# Minibinder variants against an Actinomycetota cyclic nucleotide-binding domain

A lone glutamate stood out at one end of an otherwise largely uncharged, helical site on the target, a cyclic nucleotide-binding domain-containing protein from Actinomycetota. The binder was a 78-residue miniprotein. All structures and outcomes here were computed, and none was confirmed by experiment.

Target sequence: MRLRKDAKIEMLRRVPLFKECTKQQFQSIASVADELDWPQGRPIARQGESGREFVIIVEGSTDVTIDSKKVGSLGAGDFFGEMSLLTHQPRIATVTPMSPLRVLVITERAFSGLLRSDSAIQSKVLAAVAARAAANEAILGQQ

Starting binder: MTEEEKNEKKFKKAKKIVKKWAKERDPKDKKEAIKILKKLPLNYEAQGFIIAAKELVRNGIKADPEEFLERAKEVVEN

Backbone model:
């Protein structure tokens, strides 16, 4: 069953990136978020491709790889896509579901509009991008 | 010179300063890099923060991306 708008807002409130959003901002995001089911084993994001959607995992689990090396995993309440969205660079990692996946997808246009309207969210997104880049670099540098 | 070409030139300058800062940790270099990056479109600013985080790790410094980002927050918040 597809999530209702109020259920989408509740899910969004659990994402750390959106912790400080106003009710109106949550309503705006929820109105443009598309629910999608995705099969286990089929990458939902592929390293090197030009995807710019912001994706929130509602249900399921994923592995994250860079150059075939696992750098982490993502589950319910986690998100991805912020780095390629913000930098306008290709996907830096491949995200592969390890179970059937249900996600909320927010287009680049919708997410970019939110960033332009709220400097606090923009700062938190920049912090998240930098933190993830450092964590990935630490793992990849252990080779 | 197109606007994008001008942005890329400014970004290349900021990138050099970020890399120098990550090695030498001179706060003047950090301030200069943030000043340049803040005037660029967000995608360049994000790339600059990514480079800072990566270079700290590469130089054997325990990464503290919040140190760089807290400085950026101060400039943004007015």
């Amino acid at each position: 069953m597809r999530l209702r708008k109020d259920a989408k807002i509740e899910m969004l409130r659990r994402v750390p990136l959106f912790k400080e959003c106003t009710k109106q901002q949550f309503q705006s995001i929820a109105s443009v978020a598309d629910e999608l089911d995705w099969p286990q084993g089929r990458p939902i994001a592929r390293q090197g491709e030009s995807g710019r959607e912001f994706v929130i995992i509602v249900e399921g689990s994923t592995d994250v790889t860079i150059d075939s090396k696992k750098v982490g995993s993502l589950g319910a309440g986690d998100f991805f896509g912020e780095m390629s969205l913000l930098t306008h660079q290709p996907r830096i990692a491949t995200v592969t579901p390890m179970s059937p996946l249900r996600v909320l997808v927010i287009t680049e246009r919708a997410f970019s509009g939110l960033l332009r309207s709220d400097s606090a969210i923009q700062s938190k997104v920049l912090a998240a991008v930098a933190a993830r880049a450092a964590a990935n670099e630490a793992i990849l540098g252990q080779q | 010179m197109t606007e994008e070409e001008k942005n890329e030139k400014k970004f290349k300058k900021a990138k050099k300063i970020v890399k120098k800062w990550a090695k030498e940790r001179d706060p003047k270099d950090k301030k200069e890099a943030i000043k340049i990056l803040k005037k660029l479109p967000l995608n360049y600013e994000a790339q600059g923060f990514i480079i800072a985080a990566k270079e700290l790790v590469r130089n054997g410094i325990k990464a503290d991306p919040e140190e760089f980002l807290e400085r950026a927050k101060e400039v943004v918040e007015n």

The binder's third helix ran from the target's L86 and T87, over L126 and a row of alanines, to that glutamate, E137. Its fourth helix reached the target's S119 and A127. Swaps always refer to the binder, and each variant was compared with the parent, the best design up to that point.

## 1. E45K + A53R + L69I

E45K + A53R + L69I was a poorer predicted binder than the starting design. In the parent, the binder's E45 had rested on the target's L126, A53 on A130 and A134, and L69 on A127. The variant could not be placed with confidence. Arginine may have been too large for the close fit between alanines, but the three swaps were not tested separately.

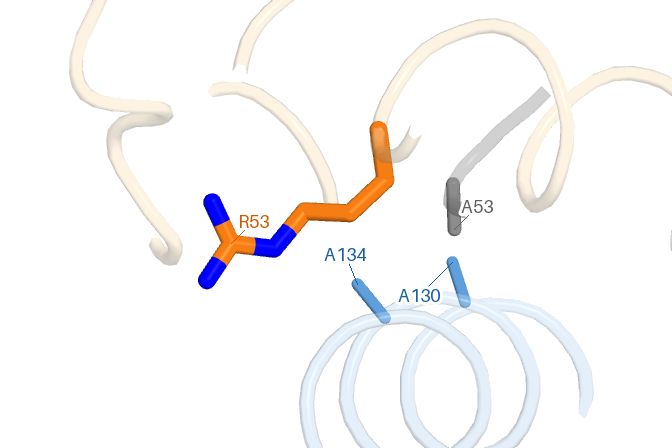
A53R beside the target's A130 and A134, with the old side chain in gray, the new one in orange and target residues in blue. Only one of the repeated predictions is pictured each time, with dashes for its possible hydrogen bonds; only those that persist from model to model count as bonds in the text.

## 2. R58K

R58K was predicted to diminish binding. The binder's R58 had formed a salt bridge with the target's E137, and with lysine there the pose became uncertain. Both residues are positive, so the longer reach and forked, hydrogen-bonding tip of arginine may have mattered beyond charge.

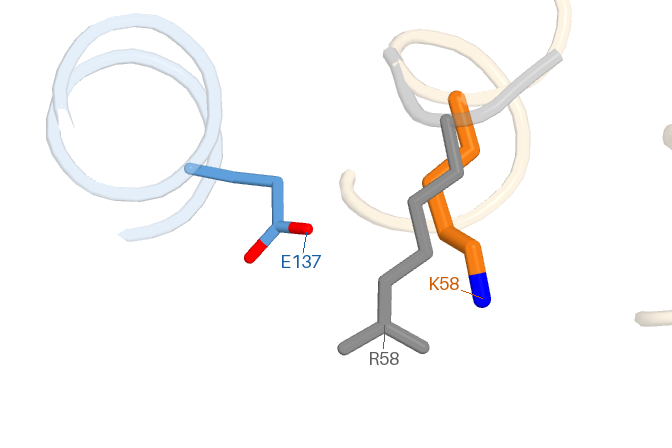
R58K near the target's E137, with the variant overlaid on the parent's pose.

## 3. A14L

A14L was predicted to be advantageous and became the parent. Neither residue at this position in the first helix made lasting contact with the target, although the binder's L69 newly touched the target's S123. The effect was presumably indirect, perhaps through fuller packing within the binder.

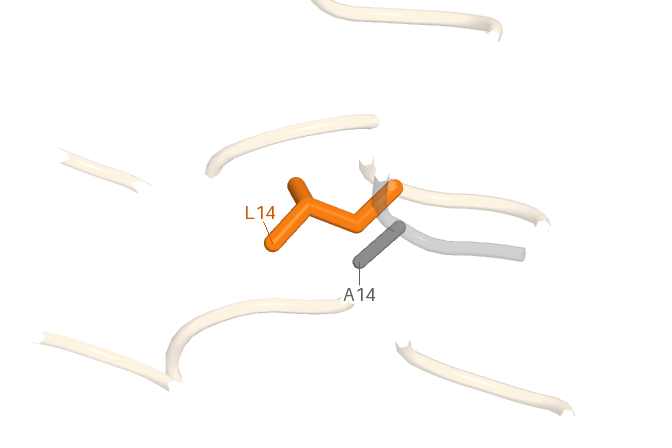
A14L, with no target residue near enough to be shown.

## 4. I50Q + K54H + K73Y

I50Q + K54H + K73Y underperformed badly in silico. The parent's I50 had sat against the target's M83, V129 and A133, K54 had lain along A133 and E137, and K73 had hydrogen-bonded to S123. No reliable complex emerged. Putting an amide on a nonpolar patch and removing two positive side chains could each have contributed.

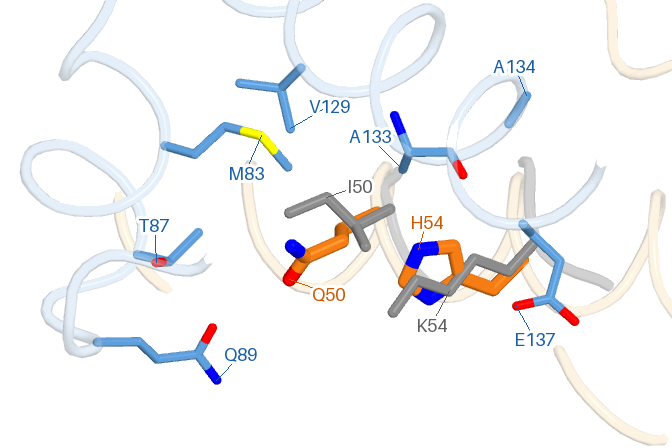
I50Q and K54H among the target's M83, V129, A133 and E137.

## 5. L42Q + I50T + K73R

L42Q + I50T + K73R was expected to be a much weaker binder. The binder's L42 had nestled against the target's L86, Q122 and L126. Both it and I50 became polar, while arginine replaced the lysine that had bonded to S123. The loss of nonpolar surface plausibly explained the poorly defined pose, though no single swap could be blamed.

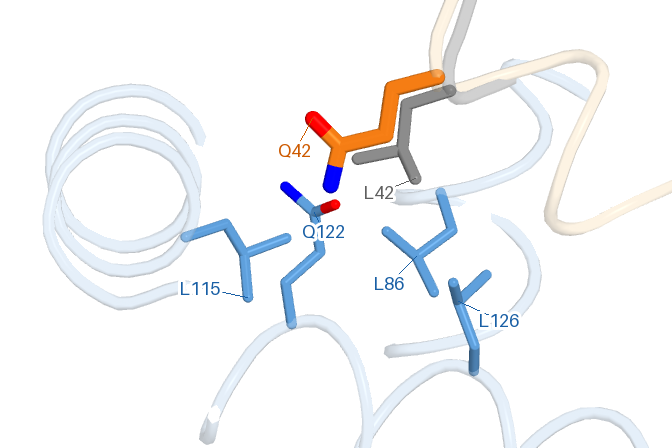
L42Q near the target's L86, Q122 and L126, superimposed on the parent's pose.

## 6. L42V + E45L + A53H

L42V + E45L + A53H was predicted to be severely damaging and had no dependable binding mode. Valine shortened the binder's reach toward the target's L86 and L126, and histidine added a ring opposite A130 and A134. Leucine replaced a glutamate that had only grazed L126. Lost packing and crowding were both possible causes.

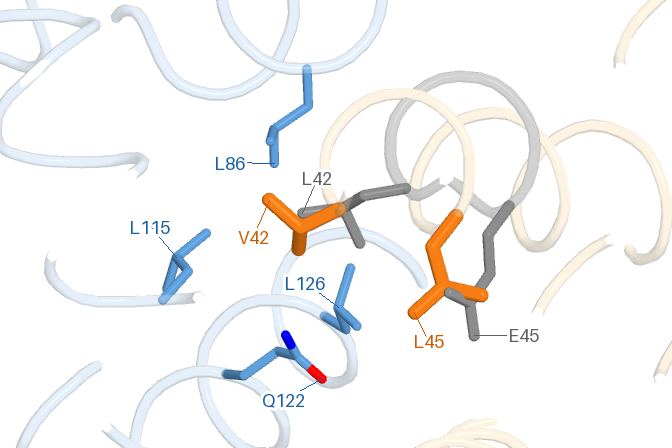
L42V and E45L beside the target's L86, Q122 and L126.

## 7. L42A + K54R + L69A

L42A + K54R + L69A was a far poorer predicted binder, and its position on the target was unresolved. The alanines trimmed both the binder's L42 and its L69, which had covered the target's S123, L126 and A127. K54R kept a positive charge near E137, so the missing leucines seemed the likelier cause.

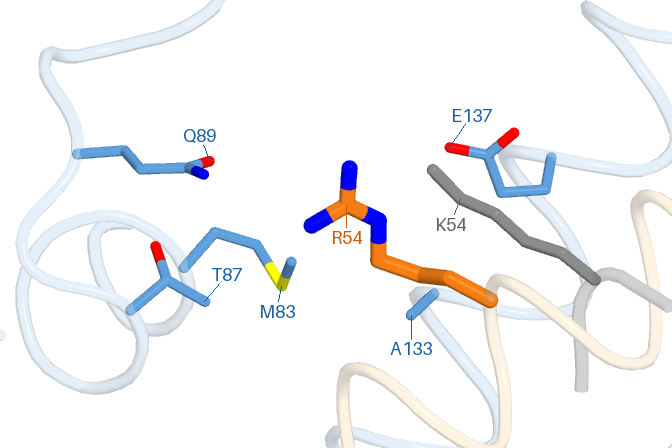
K54R with the target's A133, E137 and neighbouring residues.

## 8. I50V

I50V on its own was predicted to diminish binding sharply. It removed just one methyl group from the side chain that had met the target's M83, V129 and A133, yet the pose was no longer trustworthy. This parent may have relied on that extra reach, although so small a change hardly explained so large a loss.

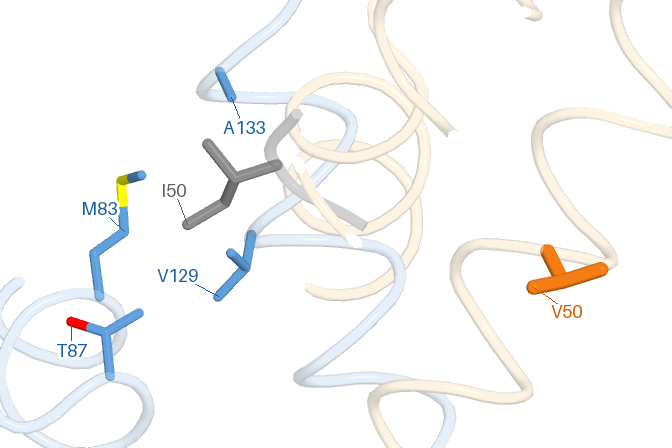
I50V facing the target's M83, T87, V129 and A133, laid over the parent's pose.

## 9. A46S

A46S fell far behind the parent in silico and did not dock convincingly. The binder's A46 had pressed against the target's L86. Serine probably brought a hydroxyl into a nonpolar contact with no good hydrogen-bond partner, and it also favors helices less than alanine does.

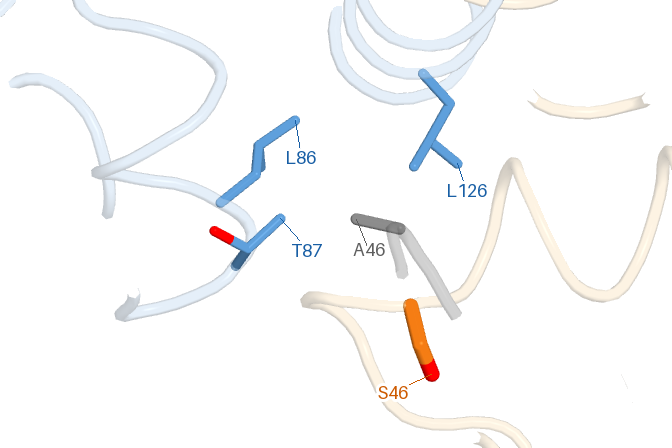
A46S near the target's L86, T87 and L126, overlaid on the parent's pose.

## 10. I50W

I50W was expected to be a far weaker binder, with no well-defined complex. Tryptophan kept the position hydrophobic, but its rigid double ring was probably too large for the space isoleucine had occupied beside the target's M83, V129 and A133.

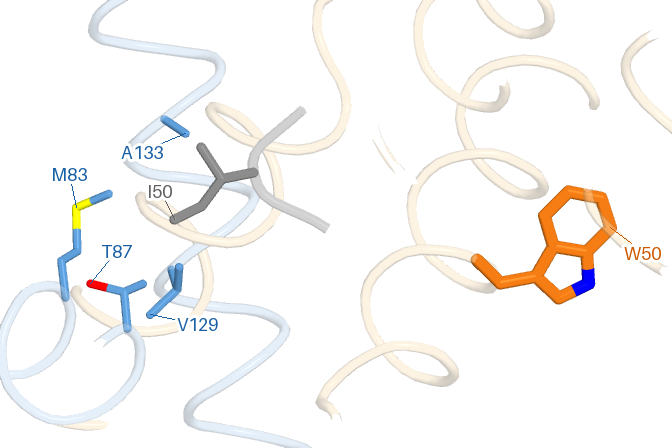
I50W against the target's M83, T87, V129 and A133, shown in the parent's pose.

## 11. L69F

L69F was predicted to be strongly damaging. Leucine in the binder's fourth helix had fitted against the target's S123, L126 and A127, whereas phenylalanine left the placement in doubt. The isoleucine and alanine variants had also fared worse, albeit alongside other swaps, suggesting that this surface suited leucine's particular shape.

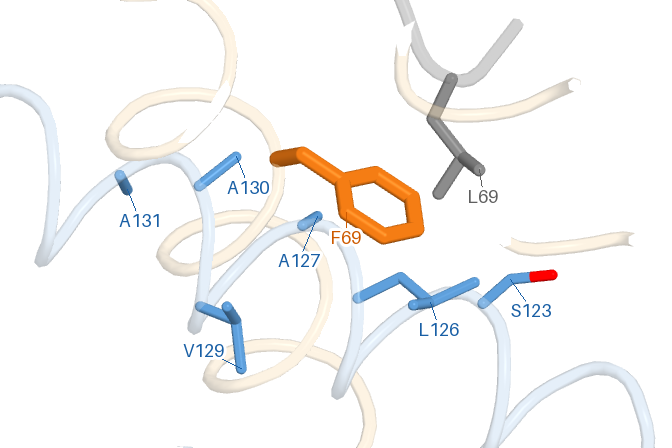
L69F beside the target's S123, L126 and A127, superimposed on the parent's pose.

## 12. L42E + E45Y + P65L

L42E + E45Y + P65L underperformed by a wide margin in silico and yielded no credible arrangement. It put a charge by the target's L86 and L126, added an aromatic ring at the edge of L126, and removed a proline that had touched A130 and A131. Every variant lacking the binder's L42 had done much worse, but each had carried other swaps too.

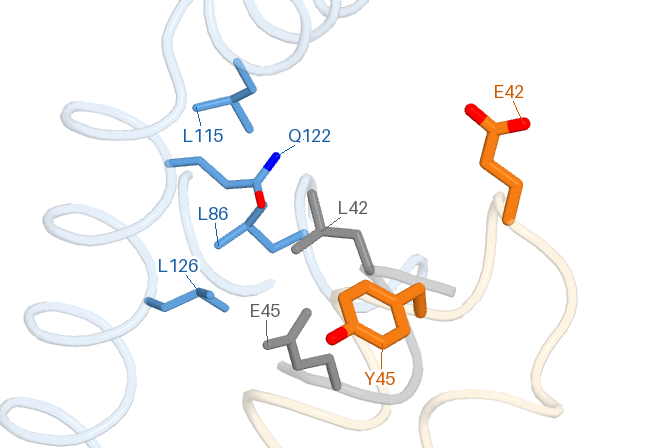
L42E and E45Y near the target's L86, Q122 and L126, laid over the parent's pose.

## 13. Q47L + I50V + R71M

Q47L + I50V + R71M was predicted to boost binding greatly and became the parent. The binder's L47 kept glutamine's contact with the target's T87 and also reached Q89. V50 retained A133 but lost M83 and V129, and position 71 stayed off the interface. Elsewhere, the binder's A46 gained T87, F49 gained A130, and L69 traded S123 for K124.

Since I50V alone had been very damaging, its effect evidently depended on its companions. Leucine packing on the methyl group of T87 may have reseated the helix so that valine sufficed, but Q47L and R71M were never separated.

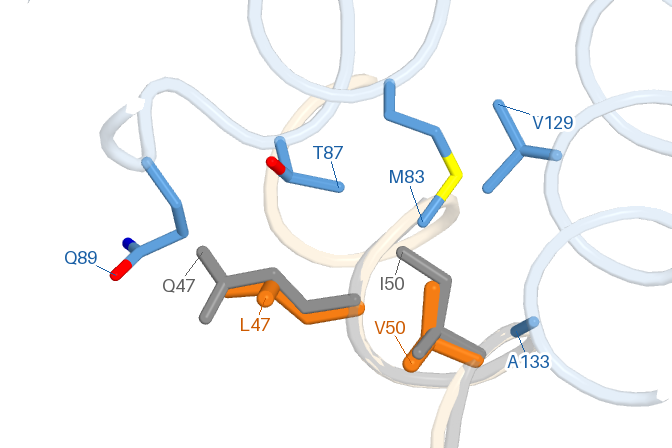
I50V and Q47L with the target's M83, T87, Q89, V129 and A133.

## 14. V76Q

V76Q was a better predicted binder and was carried forward. Valine, near the end of the fourth helix, had touched the target's S119 and Q122, while glutamine touched only S119. The binder's F68 gained A127 and L69 regained S123, as E77 left S119. A polar, helix-friendly residue may have suited this polar rim and let the helix settle.

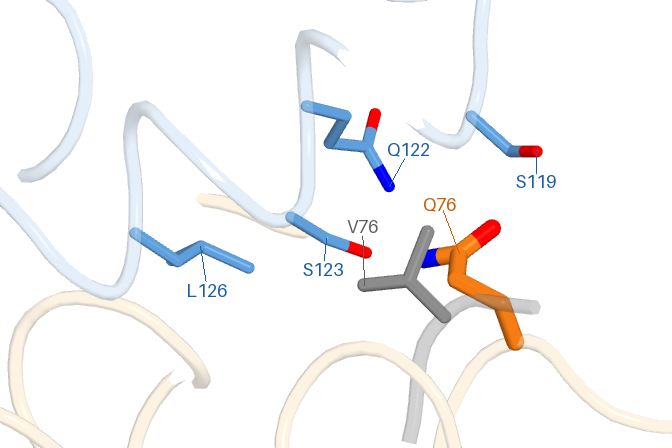
V76Q near the target's S119, Q122, S123 and L126.

## 15. A72L

A72L was expected to be a much weaker binder. Leucine kept alanine's contacts with the target's S123 and L126 and added A127, while the binder's K54 picked up A133. The added contacts did not account for the decline, though the bulkier side chain may have strained a close approach between helices.

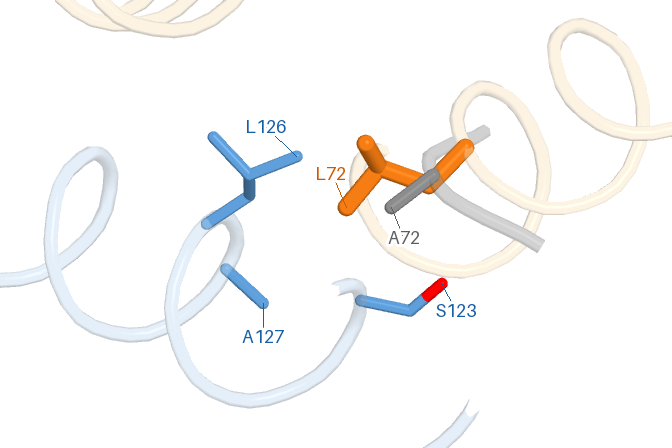
A72L against the target's S123, L126 and A127.

## 16. A72S

A72S was predicted to be tolerated, performing about as well as the parent, which was retained. Serine still touched the target's S123 and L126 and added a hydrogen bond to S123. That bond may only have repaid the cost of taking a hydroxyl out of water. Together with A72L, this suggested that small size mattered most here.

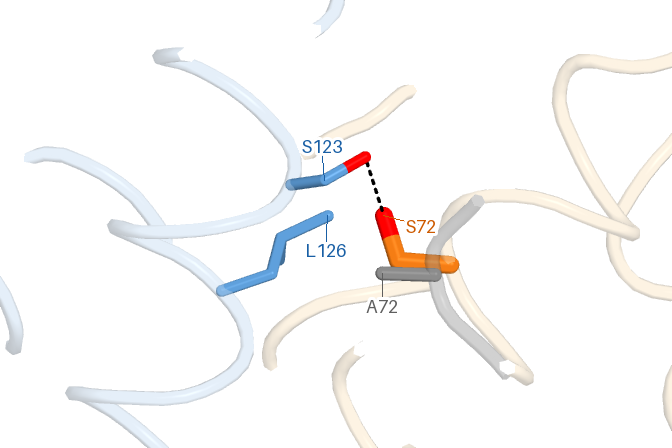
A72S beside the target's S123 and L126.

## The final design and what the target favored

The best design carried A14L + Q47L + I50V + R71M + V76Q. It was a far better predicted binder than the start and had a confidently modelled interface.

Final binder: MTEEEKNEKKFKKLKKIVKKWAKERDPKDKKEAIKILKKLPLNYEALGFVIAAKELVRNGIKADPEEFLEMAKEVQEN

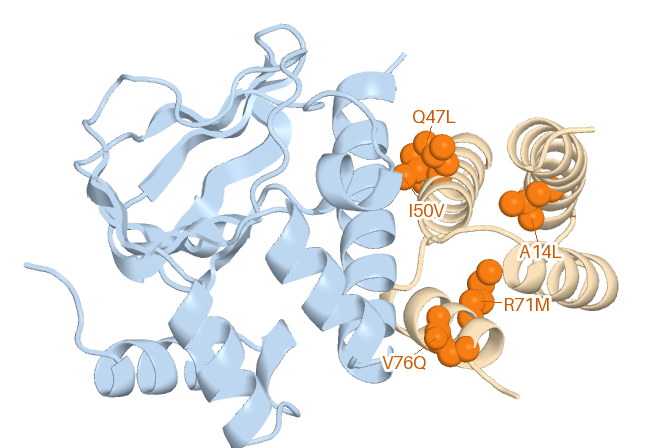
The final complex, with the target in pale blue, the binder in pale orange and side chains that differed from the start as orange spheres.

The predictions favored a close-fitting nonpolar face on the binder's third and fourth helices. L42 and F49 covered the target's L126, L47 met T87 and Q89, and L69 lay over S123, K124 and A127. Position 50 needed a modest aliphatic side chain by A133, with valine succeeding only alongside Q47L + R71M. Small residues suited the tight spots: alanine at 46, alanine or serine at 72, and probably alanine at 53. At the edges, arginine at 58 was preferred opposite E137, and glutamine at 76 beside S119.

The predictions argued against bulky side chains at 50, 69 and 72, a hydroxyl at 46 and lysine at 58. Less certainly, because those swaps came in groups, they also disfavored replacing L42, enlarging A53 or making position 50 polar.